We began with an antibody Fv modelled against a DUF4222 domain-containing protein from Enterobacterales. Every structure and binding change here came from prediction, with nothing measured in the lab.

The target: MFDMNDYPCPRQSYKDDRGTLVTIISVEERRVVFMRDGYPYPCIRPMYNFLAKFKKIAEEEGQPSR

The starting design: VH: QVQLQESGPGLVKPSETLSLTCTVSGGSISSSIYLWGWIRQPPGKGLEWIGSILGTGYTFYNPSLKSRVTISVDTSKNQFSLKMNSMTAADTAVYYCARIKIGELDDDSDPSQLFMDYWGQGTLVTVSS VL: QSALTQPPSVSGAPGQRVAISCTGSSASSGGSSPVHWYQQLPRTAPKLLIYGNSKRASGVPDRFSGSQSGTSASLVITGLQPEDEADYFCQSTDVSLKADVFGTGTKVTVL

The predicted pose of the binder on its target:
């Protein structure tokens, strides 16, 4: 089974290989809704596409997801 | 077959607060993959975006109006609402509610794809003393 | 608020071609913001016509097409018909203004 800590949750931060920072707003129907740093509007990607492009920048260990 | 319908008073006195409600049918407002927005149009003039809300409560406001606008959602009634304080004659307009689609990002571009795919019929709000 | 600039009016005879410009699209990181188009028939709400510069909304005839080049977008109507007489608005997101912006609107008259 996949680790639930690998799934996007609201308020988590992610970064792509170009250094683009994003913050998760919500996850619904296998879609990730997120804000890009510096942009005034939400973006959406399918979950598989999001996880292929972005890596979690975890807050310090032990934070509950949800 | 999403349908949106505005409701509220058609006449507001200067300095009072406008309160409008949009009722959504044929779809769930609690979905977090759409925004729900308010747009207005003064008679004979163009369109102005007021603000938008995700079904989760996250809001986005036109900076020129932000100080006097509040948008909220009531998922139990499948409705979202607009309150606009300190109304003046310049705020006389037809007010529309709309569903805003968030276009999926493409690997080749960084565009915003926020567009209104369903609109209410609009309600005229006149500000008159 | 900055507006996207459109000509106030254009006209054509039935069967002709008309084009509506929308100028002032902001560049975003890596390109221009997509432009969307709405048709507003008299005394009705706007209706989505074109999104993402060139994609037609469901039920929109092929005679409507959109494109973008540089800071300008264009809506083209070929085979103009009487029912196309309406106001047309472009729309995009302005990153610097942090707002959605509509164009000034164009009245299409069918002669």
């Amino acid at each position: 089974m996949f680790d639930m800590n690998d799934y996007p949750c609201p308020r988590q931060s992610y970064k792509d290989d170009r250094g683009t920072l994003v913050t998760i707003i919500s996850v619904e129907e296998r879609r990730v809704v997120f804000m890009r740093d510096g942009y005034p509007y939400p973006c959406i990607r399918p979950m598989y596409n999001f996880l292929a492009k972005f890596k979690k920048i975890a807050e310090e260990e032990g934070q509950p997801s949800r | 077959q999403v349908q949106l319908q505005e409701s509220g008073p058609g006449l507001v006195k200067p300095s009072e607060t406008l309160s409008l409600t949009c009722t959504v049918s044929g779809g769930s407002i609690s979905s977090s993959i759409y925004l729900w927005g308010w747009i207005r149009q003064p008679p004979g003039k163009g369109l102005e975006w007021i603000g938008s809300i995700l079904g989760t409560g996250y809001t986005f406001y036109n900076p020129s109006l932000k100080s006097r606008v509040t948008i909220s959602v009531d998922t139990s009634k499948n409705q979202f609402s607009l309150k606009m304080n300190s109304m003046t004659a310049a705020d006389t307009a037809v007010y529309y509610c709309a569903r805003i689609k968030i276009g999926e990002l493409d690997d080749d571009s960084d565009p915003s794809q926020l567009f209104m795919d369903y609109w209410g019929q609009g309600t005229l709000v006149t500000v008159s003393s | 608020q900055s507006a996207l600039t459109q000509p106030p009016s254009v006209s054509g005879a039935p069967g002709q071609r008309v084009a509506i410009s929308c100028t002032g699209s902001s560049a975003s990181s890596g390109g221009s913001s997509p432009v969307h188009w709405y048709q507003q028939l008299p005394r009705t709400a706007p209706k989505l016509l074109i999104y993402g510069n060139s994609k037609r909304a469901s039920g929109v005839p092929d005679r409507f097409s959109g494109s973008q080049s540089g800071t300008s977008a264009s809506l083209v109507i070929t085979g103009l018909q009487p029912e196309d007489e309406a106001d047309y608005f472009c729309q995009s997101t302005d990153v610097s203004l942090k707002a959605d912006v509509f164009g000034t609107g164009t009245k299409v008259t069918v002669l």

We numbered each chain sequentially, without an antibody numbering scheme. Heavy CDR-H3 lay along the target's strand from Cys43 to Pro46, and heavy Glu104 formed a salt bridge with target Arg31. Heavy Ser31 and Ser32, in CDR-H1, hydrogen-bonded to target Glu28, while CDR-H2 covered target Ile25 and Met35. The target's loop of Pro40, Tyr41 and Pro42 nestled between the heavy chain and light CDR-L3. This design was our first lead.

## Trial 1: heavy 112

With isoleucine in place of heavy Ser112, the design was predicted to perform on a par with the current lead. This CDR-H3 serine had rested against target Tyr41, whereas isoleucine only grazed Cys43. Heavy Trp49 and Phe60 picked up Tyr41, perhaps compensating.

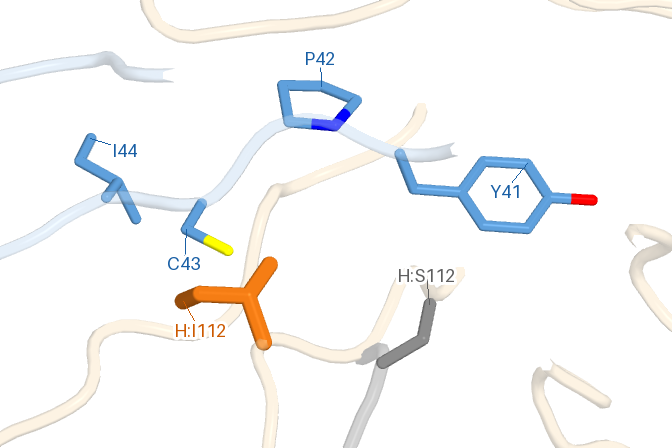
Isoleucine (orange) in place of heavy Ser112 (gray), with target Tyr41 to Ile44 (blue). Each close-up shows one of several predicted models, with close polar atoms joined by dashes; only those that persist from model to model count as bonds in the text.

## Trial 2: heavy 105

Valine in place of heavy Leu105 was expected to leave the complex about as strong. Leucine had packed against target Cys43 and Arg45, with a backbone hydrogen bond to Ile44. The shorter valine hardly reached the strand, suggesting those contacts were dispensable.

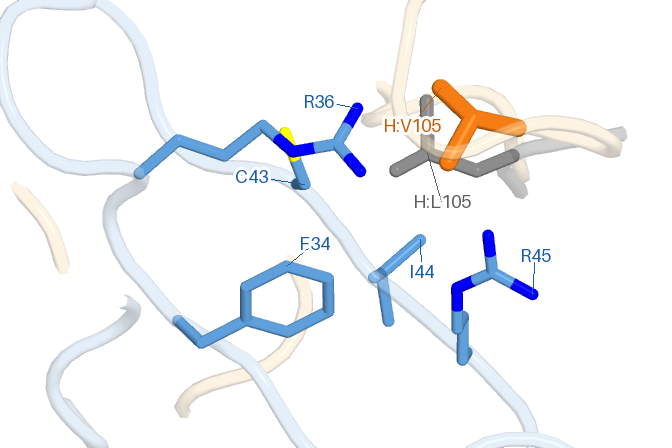
Valine in place of heavy Leu105, near target Cys43, Ile44 and Arg45.

## Trial 3: heavy 32 and light 98

Incorporating phenylalanine in place of heavy Ser32 and asparagine in place of light Lys98 sharply reduced predicted affinity. Serine had hydrogen-bonded to target Ser26 and Glu28, and lysine had leaned on Pro40. No reliable binding pose emerged. A bulky ring without a hydroxyl might disrupt that polar patch, but neither replacement was tested alone.

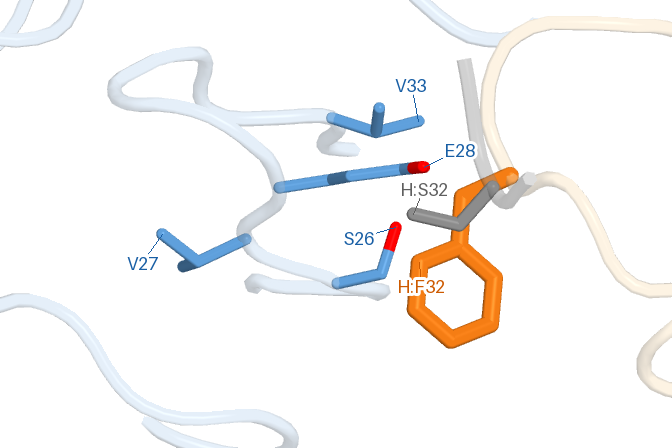
Phenylalanine in place of heavy Ser32, near target Ser26 and Glu28.

## Trial 4: heavy 58 and 114

Glutamine in place of heavy Tyr58, with aspartate in place of heavy Leu114, probably made an equally good binder by our modelling. Packing against target Ile25 and Tyr41, respectively, faded with these polar side chains. Other heavy residues gained contact with Tyr41, possibly offsetting the loss.

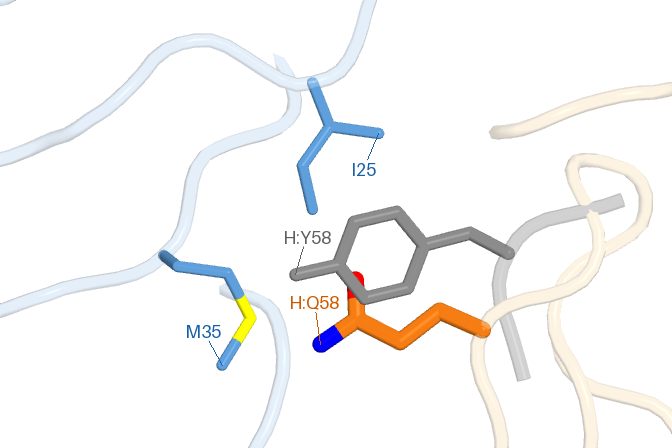
Glutamine in place of heavy Tyr58, near target Ile25 and Met35.

## Trial 5: heavy 102 and 105

Phenylalanine in place of heavy Ile102 and valine in place of heavy Leu105 were together predicted to weaken binding. The ring kept target Pro42 and Ile44 but lost Cys43, and valine again lost leucine's hold on the strand. Since valine alone had been neutral, suspicion fell on phenylalanine, or on the combination.

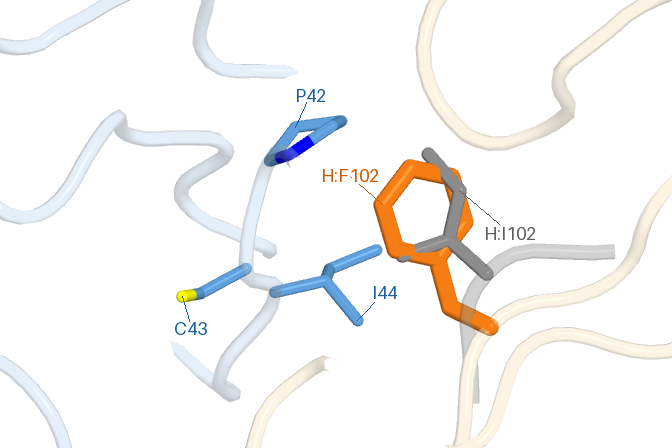
Phenylalanine in place of heavy Ile102, near target Pro42, Cys43 and Ile44.

## Trial 6: heavy 54 and 104

With glycine in place of heavy Leu54 and aspartate in place of heavy Glu104, predicted binding roughly matched the current lead. Leucine, in CDR-H2, had only brushed target Ile25, so glycine had little to lose. Aspartate no longer reached target Ile44 but kept the Arg31 salt bridge and the Pro46 contact.

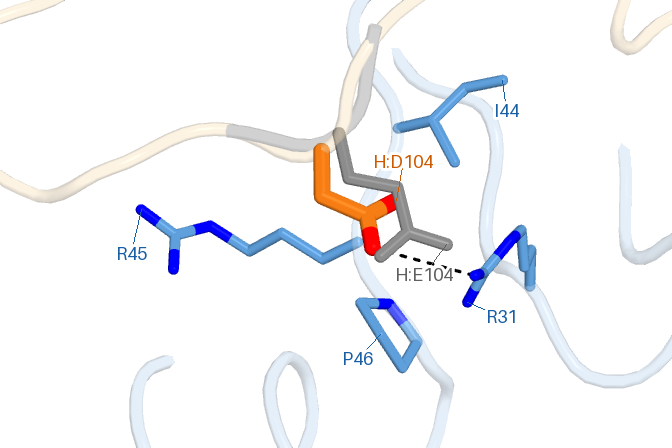
Aspartate in place of heavy Glu104, near target Arg31, Ile44 and Pro46.

## Trial 7: heavy 35 and 105

Isoleucine in place of both heavy Leu35 and heavy Leu105 was expected to weaken the complex. Heavy 35, in CDR-H1, still met target Pro42, while heavy 105 kept Ile44 and Arg45 but lost Cys43. Valine had lost more without penalty, so the contacts offered no clear explanation.

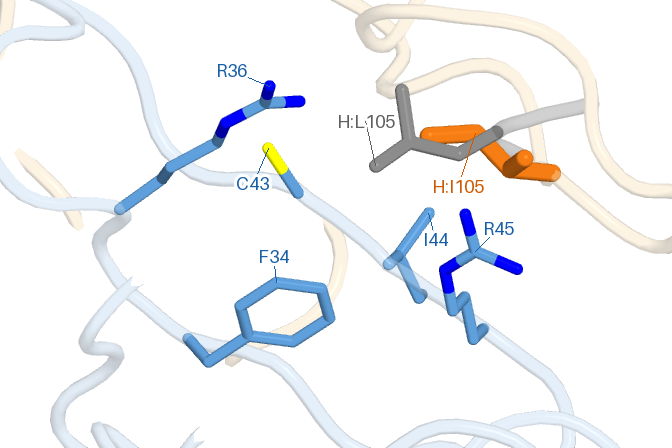
Isoleucine in place of heavy Leu105, near target Cys43, Ile44 and Arg45.

## Trial 8: heavy 102

Incorporating tryptophan in place of heavy Ile102 lowered predicted affinity. It covered target Pro42, Cys43 and Ile44 as isoleucine had, but heavy Ser31 lost its bond to target Glu28, and heavy Glu104 its salt bridge. Taken with the phenylalanine trial, this suggested that large rings here displace their neighbours.

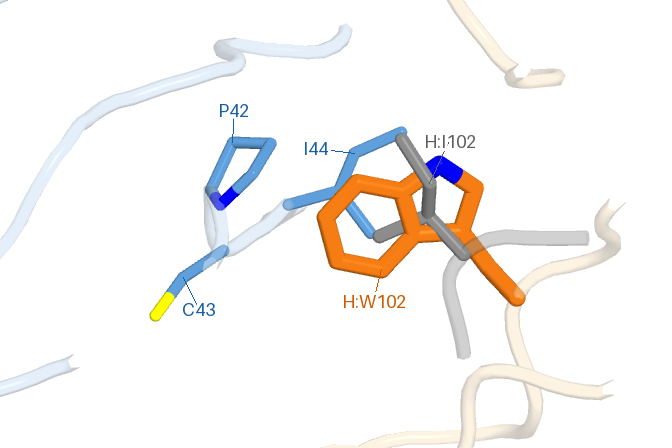
Tryptophan in place of heavy Ile102, near target Pro42, Cys43 and Ile44.

## Trial 9: heavy 103

Tyrosine in place of heavy Gly103 gave what was probably the weaker binder in the model. Both residues merely skimmed target Ile44, and heavy Leu105 lost target Cys43. Glycine permits backbone shapes that other residues resist, and CDR-H3 may have relied on one.

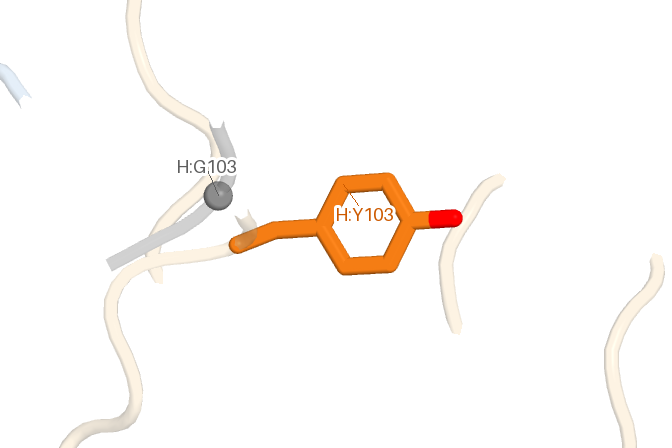
Tyrosine in place of heavy Gly103, with no target residue close enough to show.

## Trial 10: heavy 60 and light 98

Leucine in place of heavy Phe60, with glycine in place of light Lys98, was predicted to leave binding essentially unchanged. Heavy 60, in CDR-H2, shifted from target Met35 and Pro42 to Tyr41, while heavy Tyr58 took over Met35. Glycine traded lysine's packing on target Pro40 for a backbone hydrogen bond to Tyr41.

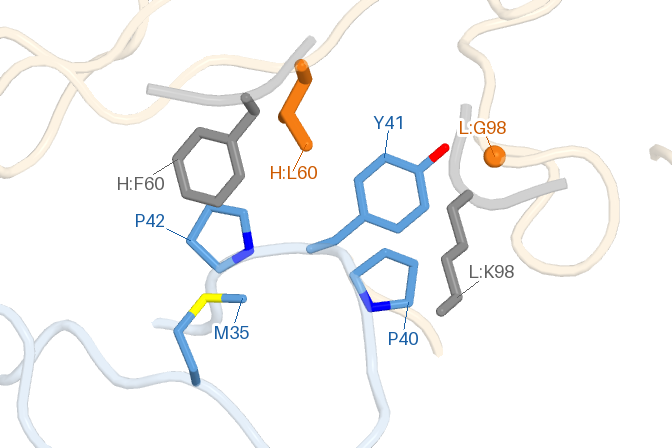
Leucine in place of heavy Phe60 and glycine in place of light Lys98, near target Met35 and Pro40 to Pro42.

## Trial 11: heavy 111

With valine in place of heavy Pro111, the design was predicted to outperform the current lead, and we carried it forward. Proline had made no lasting contact, and valine only grazed target Tyr39. However, heavy Asp106 and Asp107 gained hydrogen bonds to target Arg45 and Asn49, respectively. Removing proline's rigid ring may have let CDR-H3 settle closer.

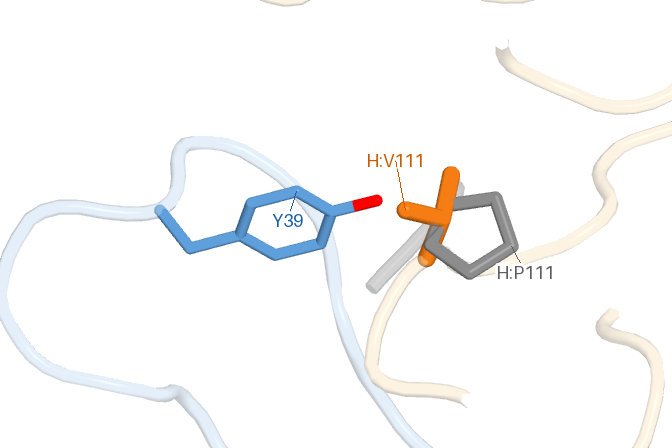
Valine in place of heavy Pro111, near target Tyr39.

## Trial 12: heavy 60

Aspartate in place of heavy Phe60 was expected to weaken the complex. It left target Met35 and Pro42 for Tyr41, and heavy Tyr58 came off target Ile25. Leucine had shifted similarly in a neutral pair, so the likelier problem was a charge beside this hydrophobic patch.

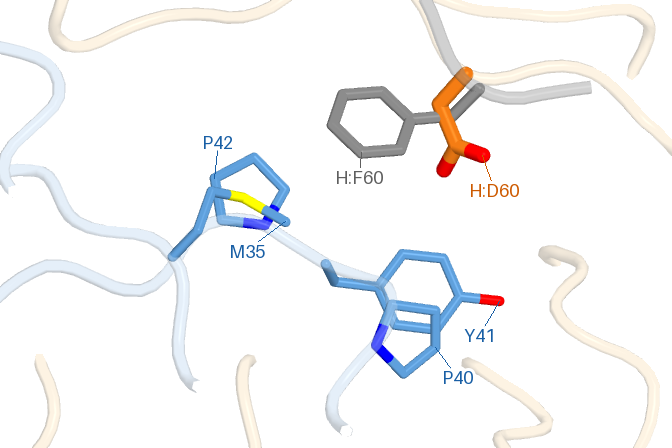
Aspartate in place of heavy Phe60, near target Met35 and Pro40 to Pro42.

## Trial 13: heavy 33 and 104

Incorporating leucine in place of heavy Ile33 and tyrosine in place of heavy Glu104 boosted predicted affinity, and both joined the current lead. Leucine, in CDR-H1, kept target Glu28 and exchanged Ile44 for Glu29 and Arg31. Tyrosine gave up the Arg31 salt bridge and spread across target Ile44, Arg45 and Pro46, while heavy Leu105 let go of that strand. Broader packing may have outweighed the lost charge pair, though we could not divide the credit.

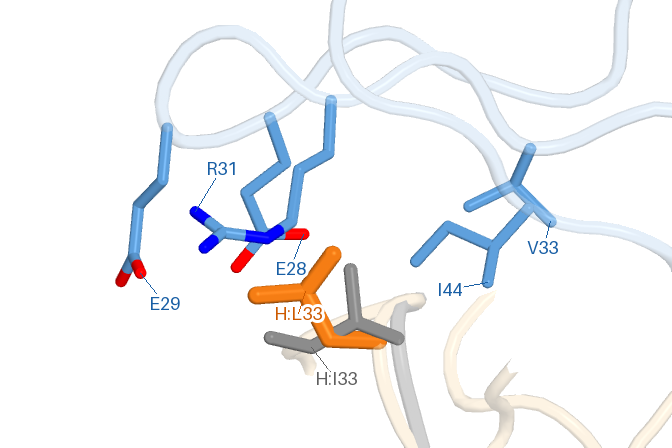
Leucine in place of heavy Ile33, near target Glu28, Glu29, Arg31 and Ile44.

## Trial 14: heavy 114

Isoleucine in place of heavy Leu114 made the weaker binder, according to the model. Both CDR-H3 side chains packed against target Tyr41, and aspartate had been tolerated here in an earlier pair. The contacts did not explain this result.

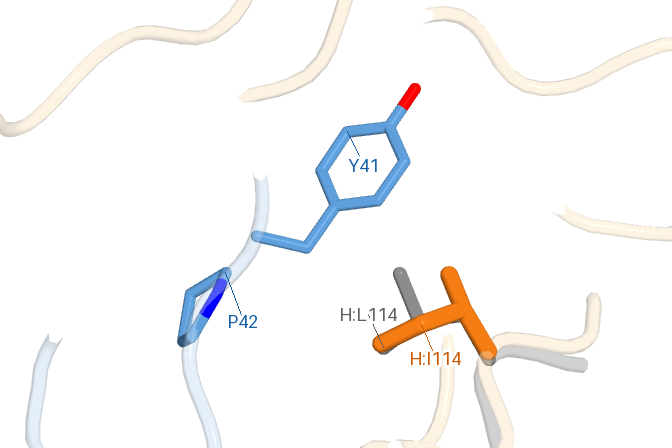
Isoleucine in place of heavy Leu114, near target Tyr41 and Pro42.

## Trial 15: light 33 and 95

Asparagine in place of light Ser33 and proline in place of light Val95 were predicted to strengthen binding, and we kept both. Light 33, in CDR-L1, had no persistent contact either way. Light 95 moved from target Tyr39 and Pro40 to Tyr41, and heavy Leu114 gained target Pro42. Proline often packs well against aromatic rings, a plausible contribution that this pair could not isolate.

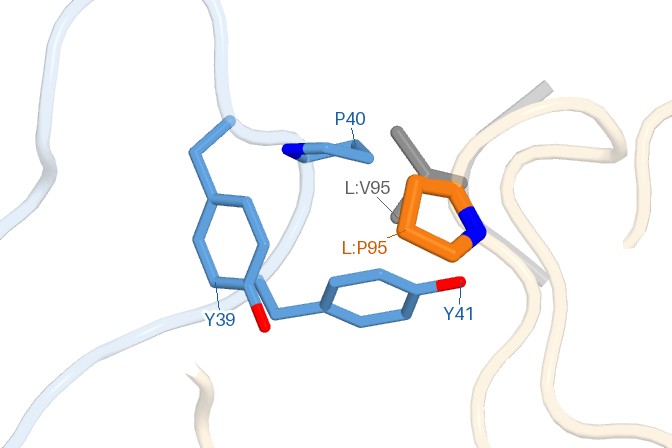
Proline in place of light Val95, near target Tyr39, Pro40 and Tyr41.

## Trial 16: heavy 29

With valine in place of heavy Ile29, predicted performance stayed level with the current lead, which we retained. Neither CDR-H1 side chain engaged the target steadily, so losing a methyl group apparently mattered little.

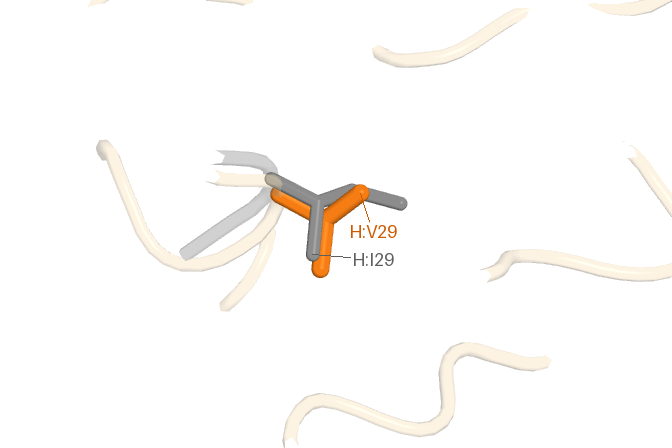
Valine in place of heavy Ile29, with no target residue close enough to show.

## The resulting design

The best design carried heavy Leu33, Tyr104 and Val111 with light Asn33 and Pro95. It had a confidently modelled interface and was predicted to bind far better than the start.

Its sequence: VH: QVQLQESGPGLVKPSETLSLTCTVSGGSISSSLYLWGWIRQPPGKGLEWIGSILGTGYTFYNPSLKSRVTISVDTSKNQFSLKMNSMTAADTAVYYCARIKIGYLDDDSDVSQLFMDYWGQGTLVTVSS VL: QSALTQPPSVSGAPGQRVAISCTGSSASSGGSNPVHWYQQLPRTAPKLLIYGNSKRASGVPDRFSGSQSGTSASLVITGLQPEDEADYFCQSTDPSLKADVFGTGTKVTVL

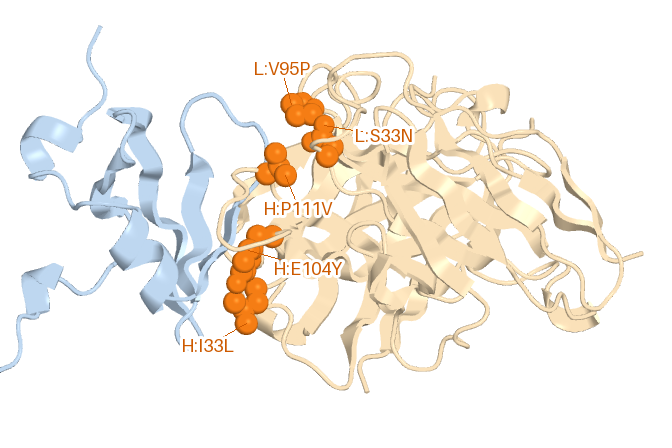
The final complex, with the target pale blue, the binder pale orange and the changed side chains as orange spheres.

So what did this target want? The predictions favored wrapping its Pro40 to Pro42 loop in nonpolar surfaces, supplied by heavy Leu35, Phe60 and Leu114 and light Pro95. Along its Ile44 to Pro46 strand, they favored a compact aliphatic residue at heavy 102, glycine at 103, and tyrosine at 104 when paired with leucine at 33. Valine at heavy 111 was preferred to proline, and the best design's CDR-H3 made backbone hydrogen bonds to target Arg36, Tyr39, Arg45 and Lys53. Small hydroxyl side chains at heavy 31 and 32 suited the polar patch of target Ser26 and Glu28.

The predictions argued against aromatic bulk at heavy 102 or 103, aspartate at heavy 60, isoleucine at heavy 114 or at heavy 35 and 105 together, and above all the pairing of heavy Phe32 with light Asn98.